# Mutating a minibinder against a Clostridioides helix-turn-helix protein

The target is a helix-turn-helix protein from Clostridioides.

Target sequence: MKKNKLSVLREENGLTKTDVAIFLNMTPSGITGIERSTKISLDKAIKLSEIYSVSIYDIFNASREFMEA

Starting binder sequence: MRSTEEAIEELLQEIMQMPEEVVREKIRRLKEESPEIEEIFKEVENPNVYLVLAMLYNFADGYSKEELLKIGRILLKKVEQQ

Co-folded model of the target and the binder:
């Protein structure tokens, strides 16, 4: 399955899915789901914007951009 | 942590910093992806508010059409009061 660009933002910040899952009070599989979805709840987008030091605008755009294999 | 209301206002403020030409192009692309937004938001005449609502519709979970239109009216009032 294709990943969206949230995975790039996470890796650029040096974070594993487990690291992000802890911050969001989720499981690592939940992070995998976010990184494969075109939609994200606003609550999670807010938290990711803080963790990745980007705007909510940037989070939404990354969520809809998918990497090709 | 910011509230959802504060985050939506922050999104609006970021969009308001963009040239109107850029905002309208982003709207055009979202209409191509989700053509139904043209009818849903047909009465939203402010392009910055329009783009906020279209992004929430296309990218955020958990908003109904009715909730988005209510959010739009609140944002328009804030823009007019600024």
């Amino acid at each position: 399955m294709k990943k969206n660009k949230l995975s790039v933002l996470r890796e650029e910040n040096g974070l594993t899915k487990t690291d992000v899952a802890i911050f969001l009070n989720m499981t690592p599989s939940g992070i995998t789901g976010i990184e494969r979805s075109t939609k994200i709840s606003l609550d999670k987008a807010i938290k990711l914007s803080e963790i990745y030091s980007v705007s909510i605008y940037d989070i939404f755009n990354a969520s809809r951009e998918f990497m090709e294999a | 942590m910011r509230s959802t209301e504060e985050a939506i206002e922050e999104l609006l403020q970021e969009i308001m910093q963009m040239p109107e030409e850029v905002v309208r192009e982003k709207i055009r692309r979202l209409k191509e992806e989700s053509p139904e937004i043209e009818e849903i938001f047909k009465e939203v005449e402010n392009p910055n508010v329009y783009l906020v609502l279209a992004m929430l519709y296309n990218f955020a979970d958990g908003y109904s059409k009715e909730e988005l239109l209510k959010i739009g009216r609140i944002l328009l009032k804030k823009v007019e009061q600024q």

Nothing here is measured: every structure and every effect on binding is a computed prediction.

## Round 1: N58→S

Is the N58→S variant a weaker or stronger partner for the target?

Apparently neither: predicted binding is about the same, and the starting design remains the parent sequence. In binder helix 4, N58 only grazes target T38 and K39. Serine makes a backbone hydrogen bond with target R64, to no evident benefit.

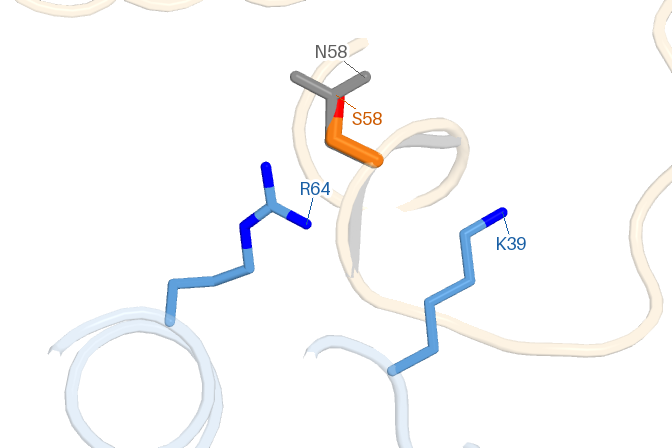
N58→S, with the old side chain in gray, the new one in orange, and target K39 and R64 in blue. These views use one predicted model apiece and draw its polar contacts as dashes; only those that persist from model to model count as bonds in the text.

## Round 2: S3→P

Does S3→P improve or worsen binding?

It greatly worsens predicted binding and is dropped. S3, in the binder's opening loop, hardly meets target I46, and the proline variant cannot be placed reliably on the target. Proline restricts the backbone and may disturb the neighbouring binder residues M1 and R2, but the contacts cannot confirm this.

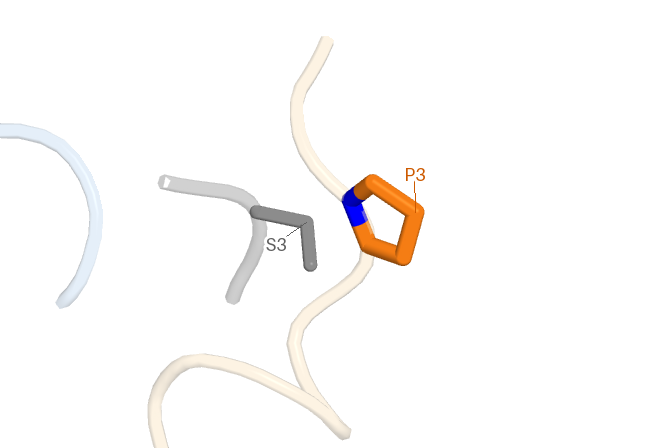
S3→P, overlaid on the pose of the parent sequence, with no target residue near enough to draw.

## Round 3: T4→R

Which binds more strongly, T4→R or the parent sequence?

The variant is predicted to, and it becomes the parent sequence. In binder helix 1, T4 rests against target L42. Arginine keeps that contact and adds a salt bridge to target D43. The charge pair probably outweighs the losses elsewhere: binder L11 leaves target F60, and binder Y57 loses its backbone hydrogen bond to target K39.

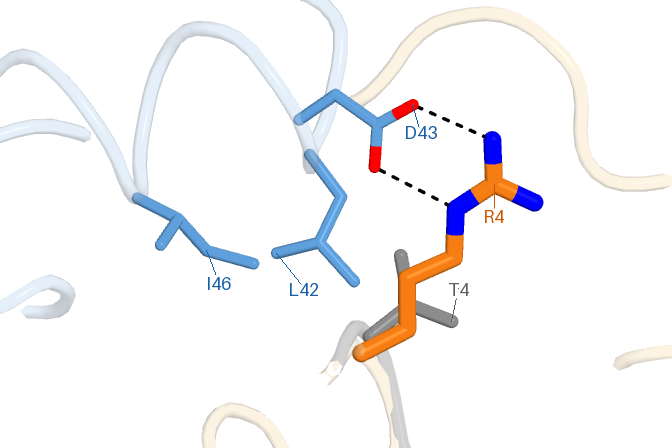
T4→R beside target L42, D43 and I46.

## Round 4: N58→G

Does N58→G make a weaker or stronger partner?

Neither, by prediction, so it is not kept. Binder N58 brushes target K39 and R64, and glycine is similarly peripheral to these and to target T38. With serine also neutral, the side chain here seems to matter little.

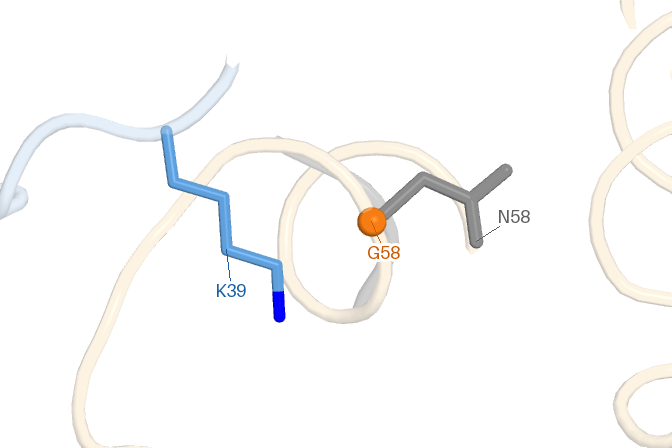
N58→G near target K39.

## Round 5: I15→E

Can you tell whether I15→E helps or harms binding?

It is predicted to do great harm, and isoleucine stays. In binder helix 1, I15 just reaches target Y57, whereas glutamate lies against it. Binder R2 and L11 gain contact with target I56, while binder L56 loses target F60. A charge in this nonpolar setting may be costly enough to shift the interface.

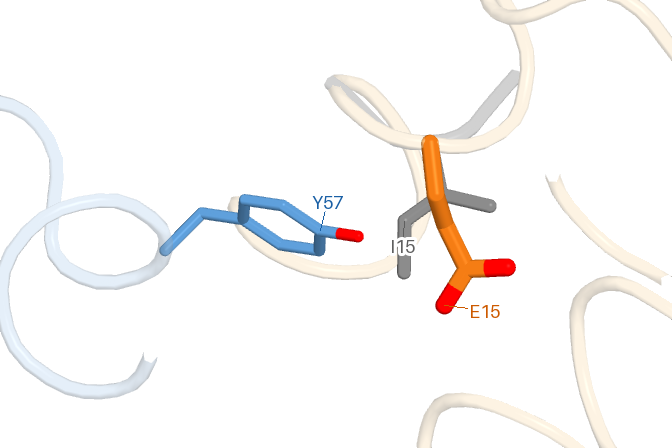
I15→E next to target Y57.

## Round 6: K26→M

How does K26→M rank against the parent sequence?

The parent sequence is expected to bind more strongly and is retained. K26, in binder helix 2, hydrogen-bonds to target Y57. Methionine trades that bond for packing against target Y57, F66 and M67, suggesting that a polar partner for the tyrosine is worth more than extra nonpolar contact.

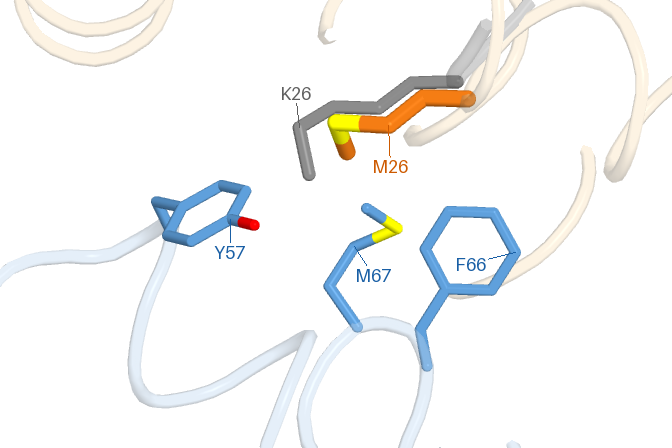
K26→M with target Y57, F66 and M67.

## Round 7: R4→Y

Is the R4→Y variant a weaker or stronger partner?

Far weaker, as modelled, so arginine remains. Tyrosine lies against target L42, D43 and I46 but cannot form the salt bridge to D43. Binder L11 regains target F60, while binder D61 loses its backbone bond to target I40. Charge appears more useful at this position than aromatic bulk.

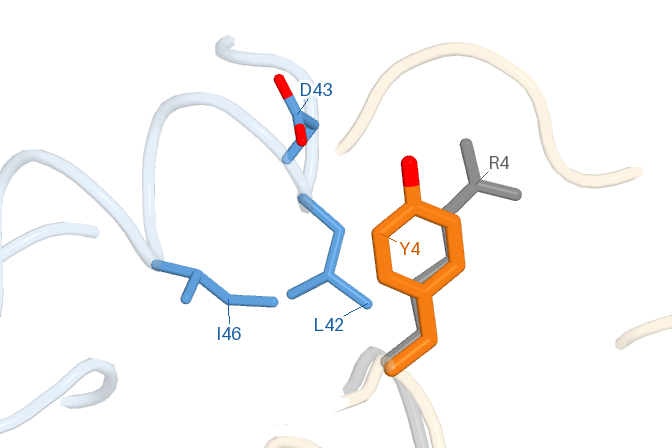
R4→Y beside target L42, D43 and I46.

## Round 8: E14→W

Does E14→W improve or worsen binding?

It worsens computed binding and is set aside. In binder helix 1, E14 hydrogen-bonds to target S55 and leans on target Y57, though it sits near the like charge of target D58. Tryptophan removes that repulsion and touches both S55 and Y57, and binder L11 regains target F60. Losing the hydrogen bond probably costs more than these changes return.

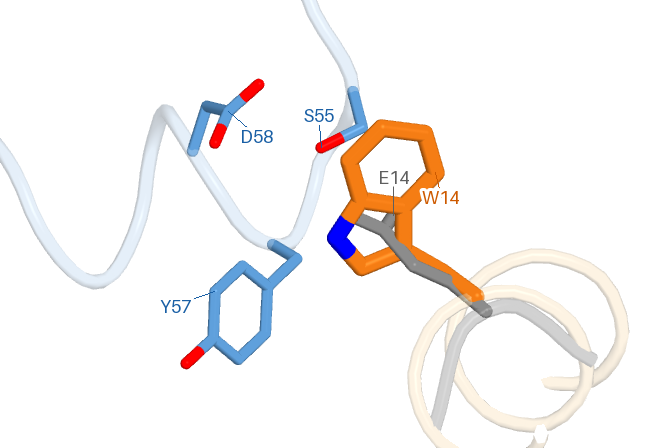
E14→W with target S55, Y57 and D58.

## Round 9: R2→E

Between R2→E and the parent sequence, which binds more strongly?

The parent sequence does, in the prediction, and it stands. From the binder's opening loop, R2 hydrogen-bonds to target S49 and forms a salt bridge with target E50. Glutamate loses both and merely skims target I46 and I56, plausibly because E50 now repels it.

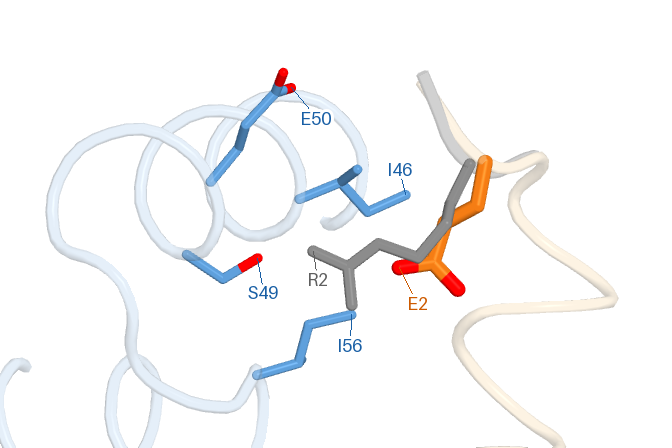
R2→E among target I46, S49, E50 and I56.

## Round 10: N58→G/F59→N/D61→Y

Is the N58→G/F59→N/D61→Y variant a weaker or stronger partner?

Stronger, the prediction says, and all three mutations are carried forward. In binder helix 4, G58 stays marginal. N59 gives up phenylalanine's contact with target R64, keeps target F60, and adds a hydrogen bond to the backbone of target T38. In the following loop, Y61 spreads across target K39, I40 and S41, where aspartate rested only on S41.

Binder positions 59 and 61 both keep their backbone bonds to target I40, and the contacts lost in round 3 return. N58→G was neutral alone, which points toward the other two mutations, but this round cannot divide the credit.

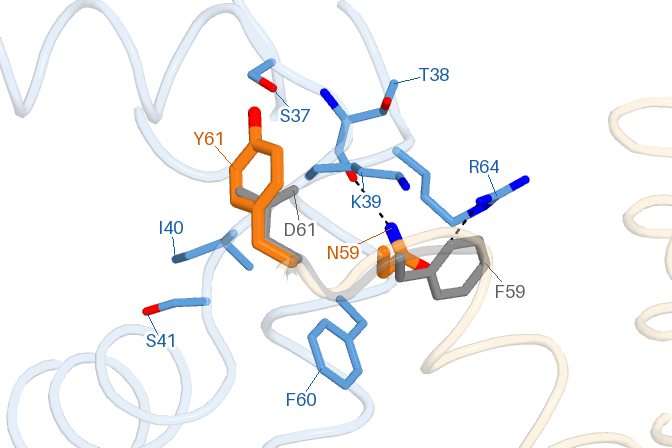
F59→N/D61→Y with target S37 through S41, F60 and R64.

## Round 11: K26→D

Can you tell whether K26→D improves or worsens binding?

It improves predicted binding and joins the parent sequence. Aspartate no longer packs against target Y57 as lysine did, but unlike methionine it preserves the hydrogen bond. Its negative charge may also suit nearby target R64, although no salt bridge appears in this model.

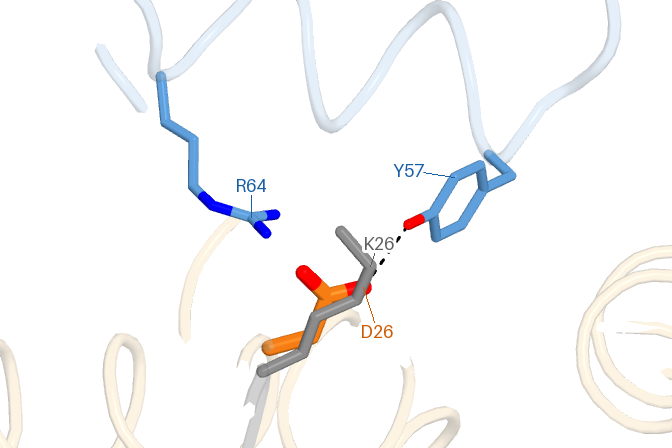
K26→D near target Y57 and R64.

## Round 12: L11→V

How does L11→V compare with the parent sequence?

The parent sequence is predicted to bind far more strongly, so leucine stays. In binder helix 1, L11 sits against target Y57 and F60, while the shorter valine meets target I56 instead. Binder I15 picks up target Y57, but binder M1 loses target I46 and K47, and binder Y63 loses target L42. Leucine's shape seems to help seat the whole binder.

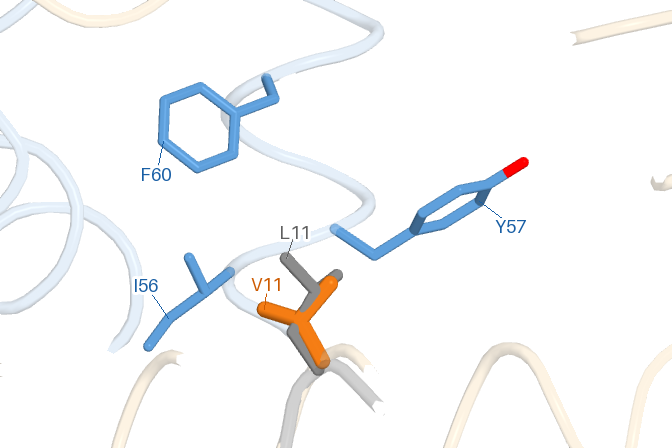
L11→V with target I56, Y57 and F60.

## Round 13: N59→V

Does N59→V make a weaker or stronger partner?

A weaker one, as computed, and it is not kept. Valine retains the backbone bond to target I40 and touches target F60 and R64, but its side chain cannot hydrogen-bond to target T38. Binder Y61 also loses its backbone bond to I40, and the bond to target K39 passes from binder Y57 to G58. Asparagine's amide probably helps align this stretch.

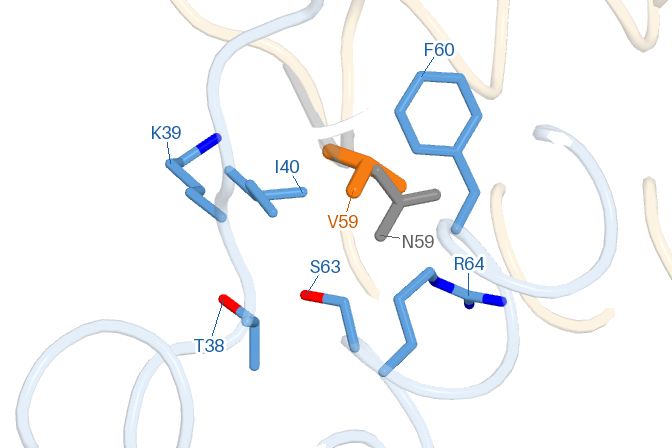
N59→V among target T38, K39, I40, F60, S63 and R64.

## Round 14: M1→Q/L11→I/L30→I

Does M1→Q/L11→I/L30→I improve or worsen binding?

It worsens modelled binding, and none of the three is kept. At the binder's tip, Q1 finds no lasting partner where methionine met target I46 and K47. Binder I11 keeps target F60 but swaps target Y57 for I56. In binder helix 2, I30 touches target R64 as leucine did.

Elsewhere, binder I15 gains target Y57 and binder D26 forms a salt bridge with R64. However, binder L56 leaves F60, and binder Y57 and Y61 lose their backbone bonds to target K39 and I40. No single mutation can be blamed.

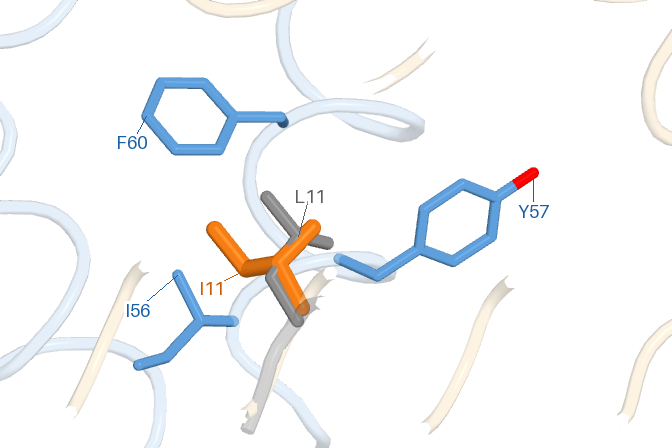
L11→I with target I56, Y57 and F60.

## Round 15: E14→N

Which binds more strongly, E14→N or the parent sequence?

The prediction favors the parent sequence, which is retained. The shorter asparagine scarcely reaches target S55, losing both that hydrogen bond and the contact with target Y57. New contacts from binder R2 to target I46 and from binder D26 to target Y57 do not compensate. As with tryptophan, escaping the charge of target D58 seems not to repay the lost bond.

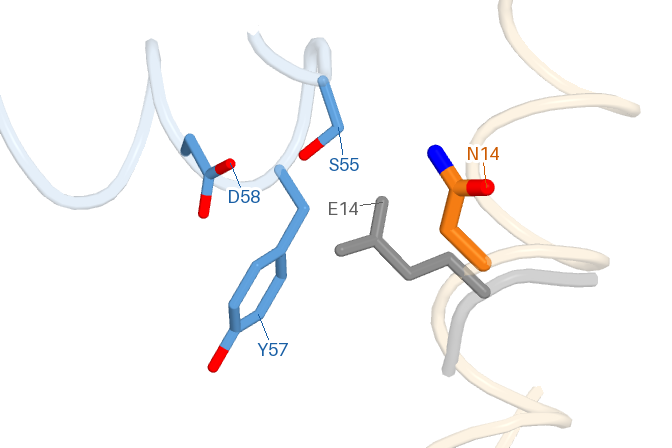
E14→N beside target S55, Y57 and D58.

## Round 16: M55→Y

Is the M55→Y variant a weaker or stronger partner?

Weaker, by prediction, so methionine stays. In binder helix 4, M55 nestles against target Y57 and F60. Tyrosine keeps both and adds packing and a hydrogen bond with target N61, so the contacts do not explain the decline. The rigid ring may simply fit less well than flexible methionine.

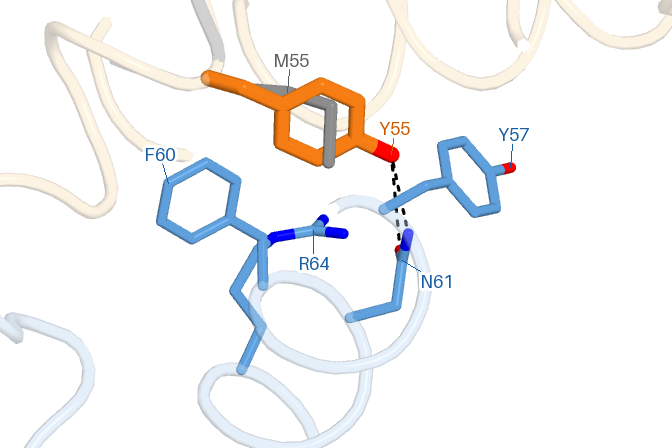
M55→Y with target Y57, F60, N61 and R64.

## The resulting design

The best design carries T4→R/K26→D/N58→G/F59→N/D61→Y. It is predicted to bind far better than the starting design, with a confidently modelled interface.

Final binder sequence: MRSREEAIEELLQEIMQMPEEVVREDIRRLKEESPEIEEIFKEVENPNVYLVLAMLYGNAYGYSKEELLKIGRILLKKVEQQ

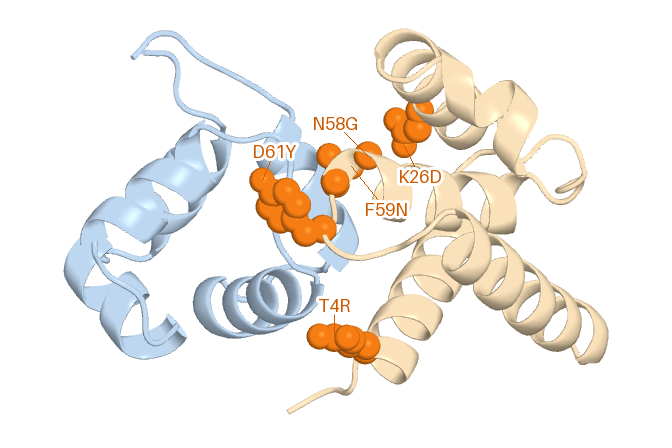
The whole complex, with the target in pale blue, the binder in pale orange, and side chains that differ from the start as orange spheres.

## What does this target want from a binder?

The predictions favor nonpolar side chains against target Y57 and F60, particularly leucine at binder position 11 and methionine at 55. Binder M18, L56 and A60 also line this patch, while binder M1, A7, I8 and Y63 cover target L42 or I46, though none of these is tested alone.

Around that core, they favor matched polar partners: arginines at binder positions 2 and 4 for target E50 and D43, glutamate at 14 for target S55, and aspartate at 26 for target Y57. Along the target loop from T38 to S41, they favor binder N59 and Y61 together, both bonded to the backbone of target I40. Binder position 58 tolerates asparagine, serine or glycine.

They disfavor proline at binder position 3, glutamate at 2 or 15, valine at 11 or 59, asparagine at 14, and tyrosine at 55. They also disfavor trading a salt bridge or hydrogen bond for more packing at positions 4, 14 and 26, where touching more of the target does not bring stronger predicted binding.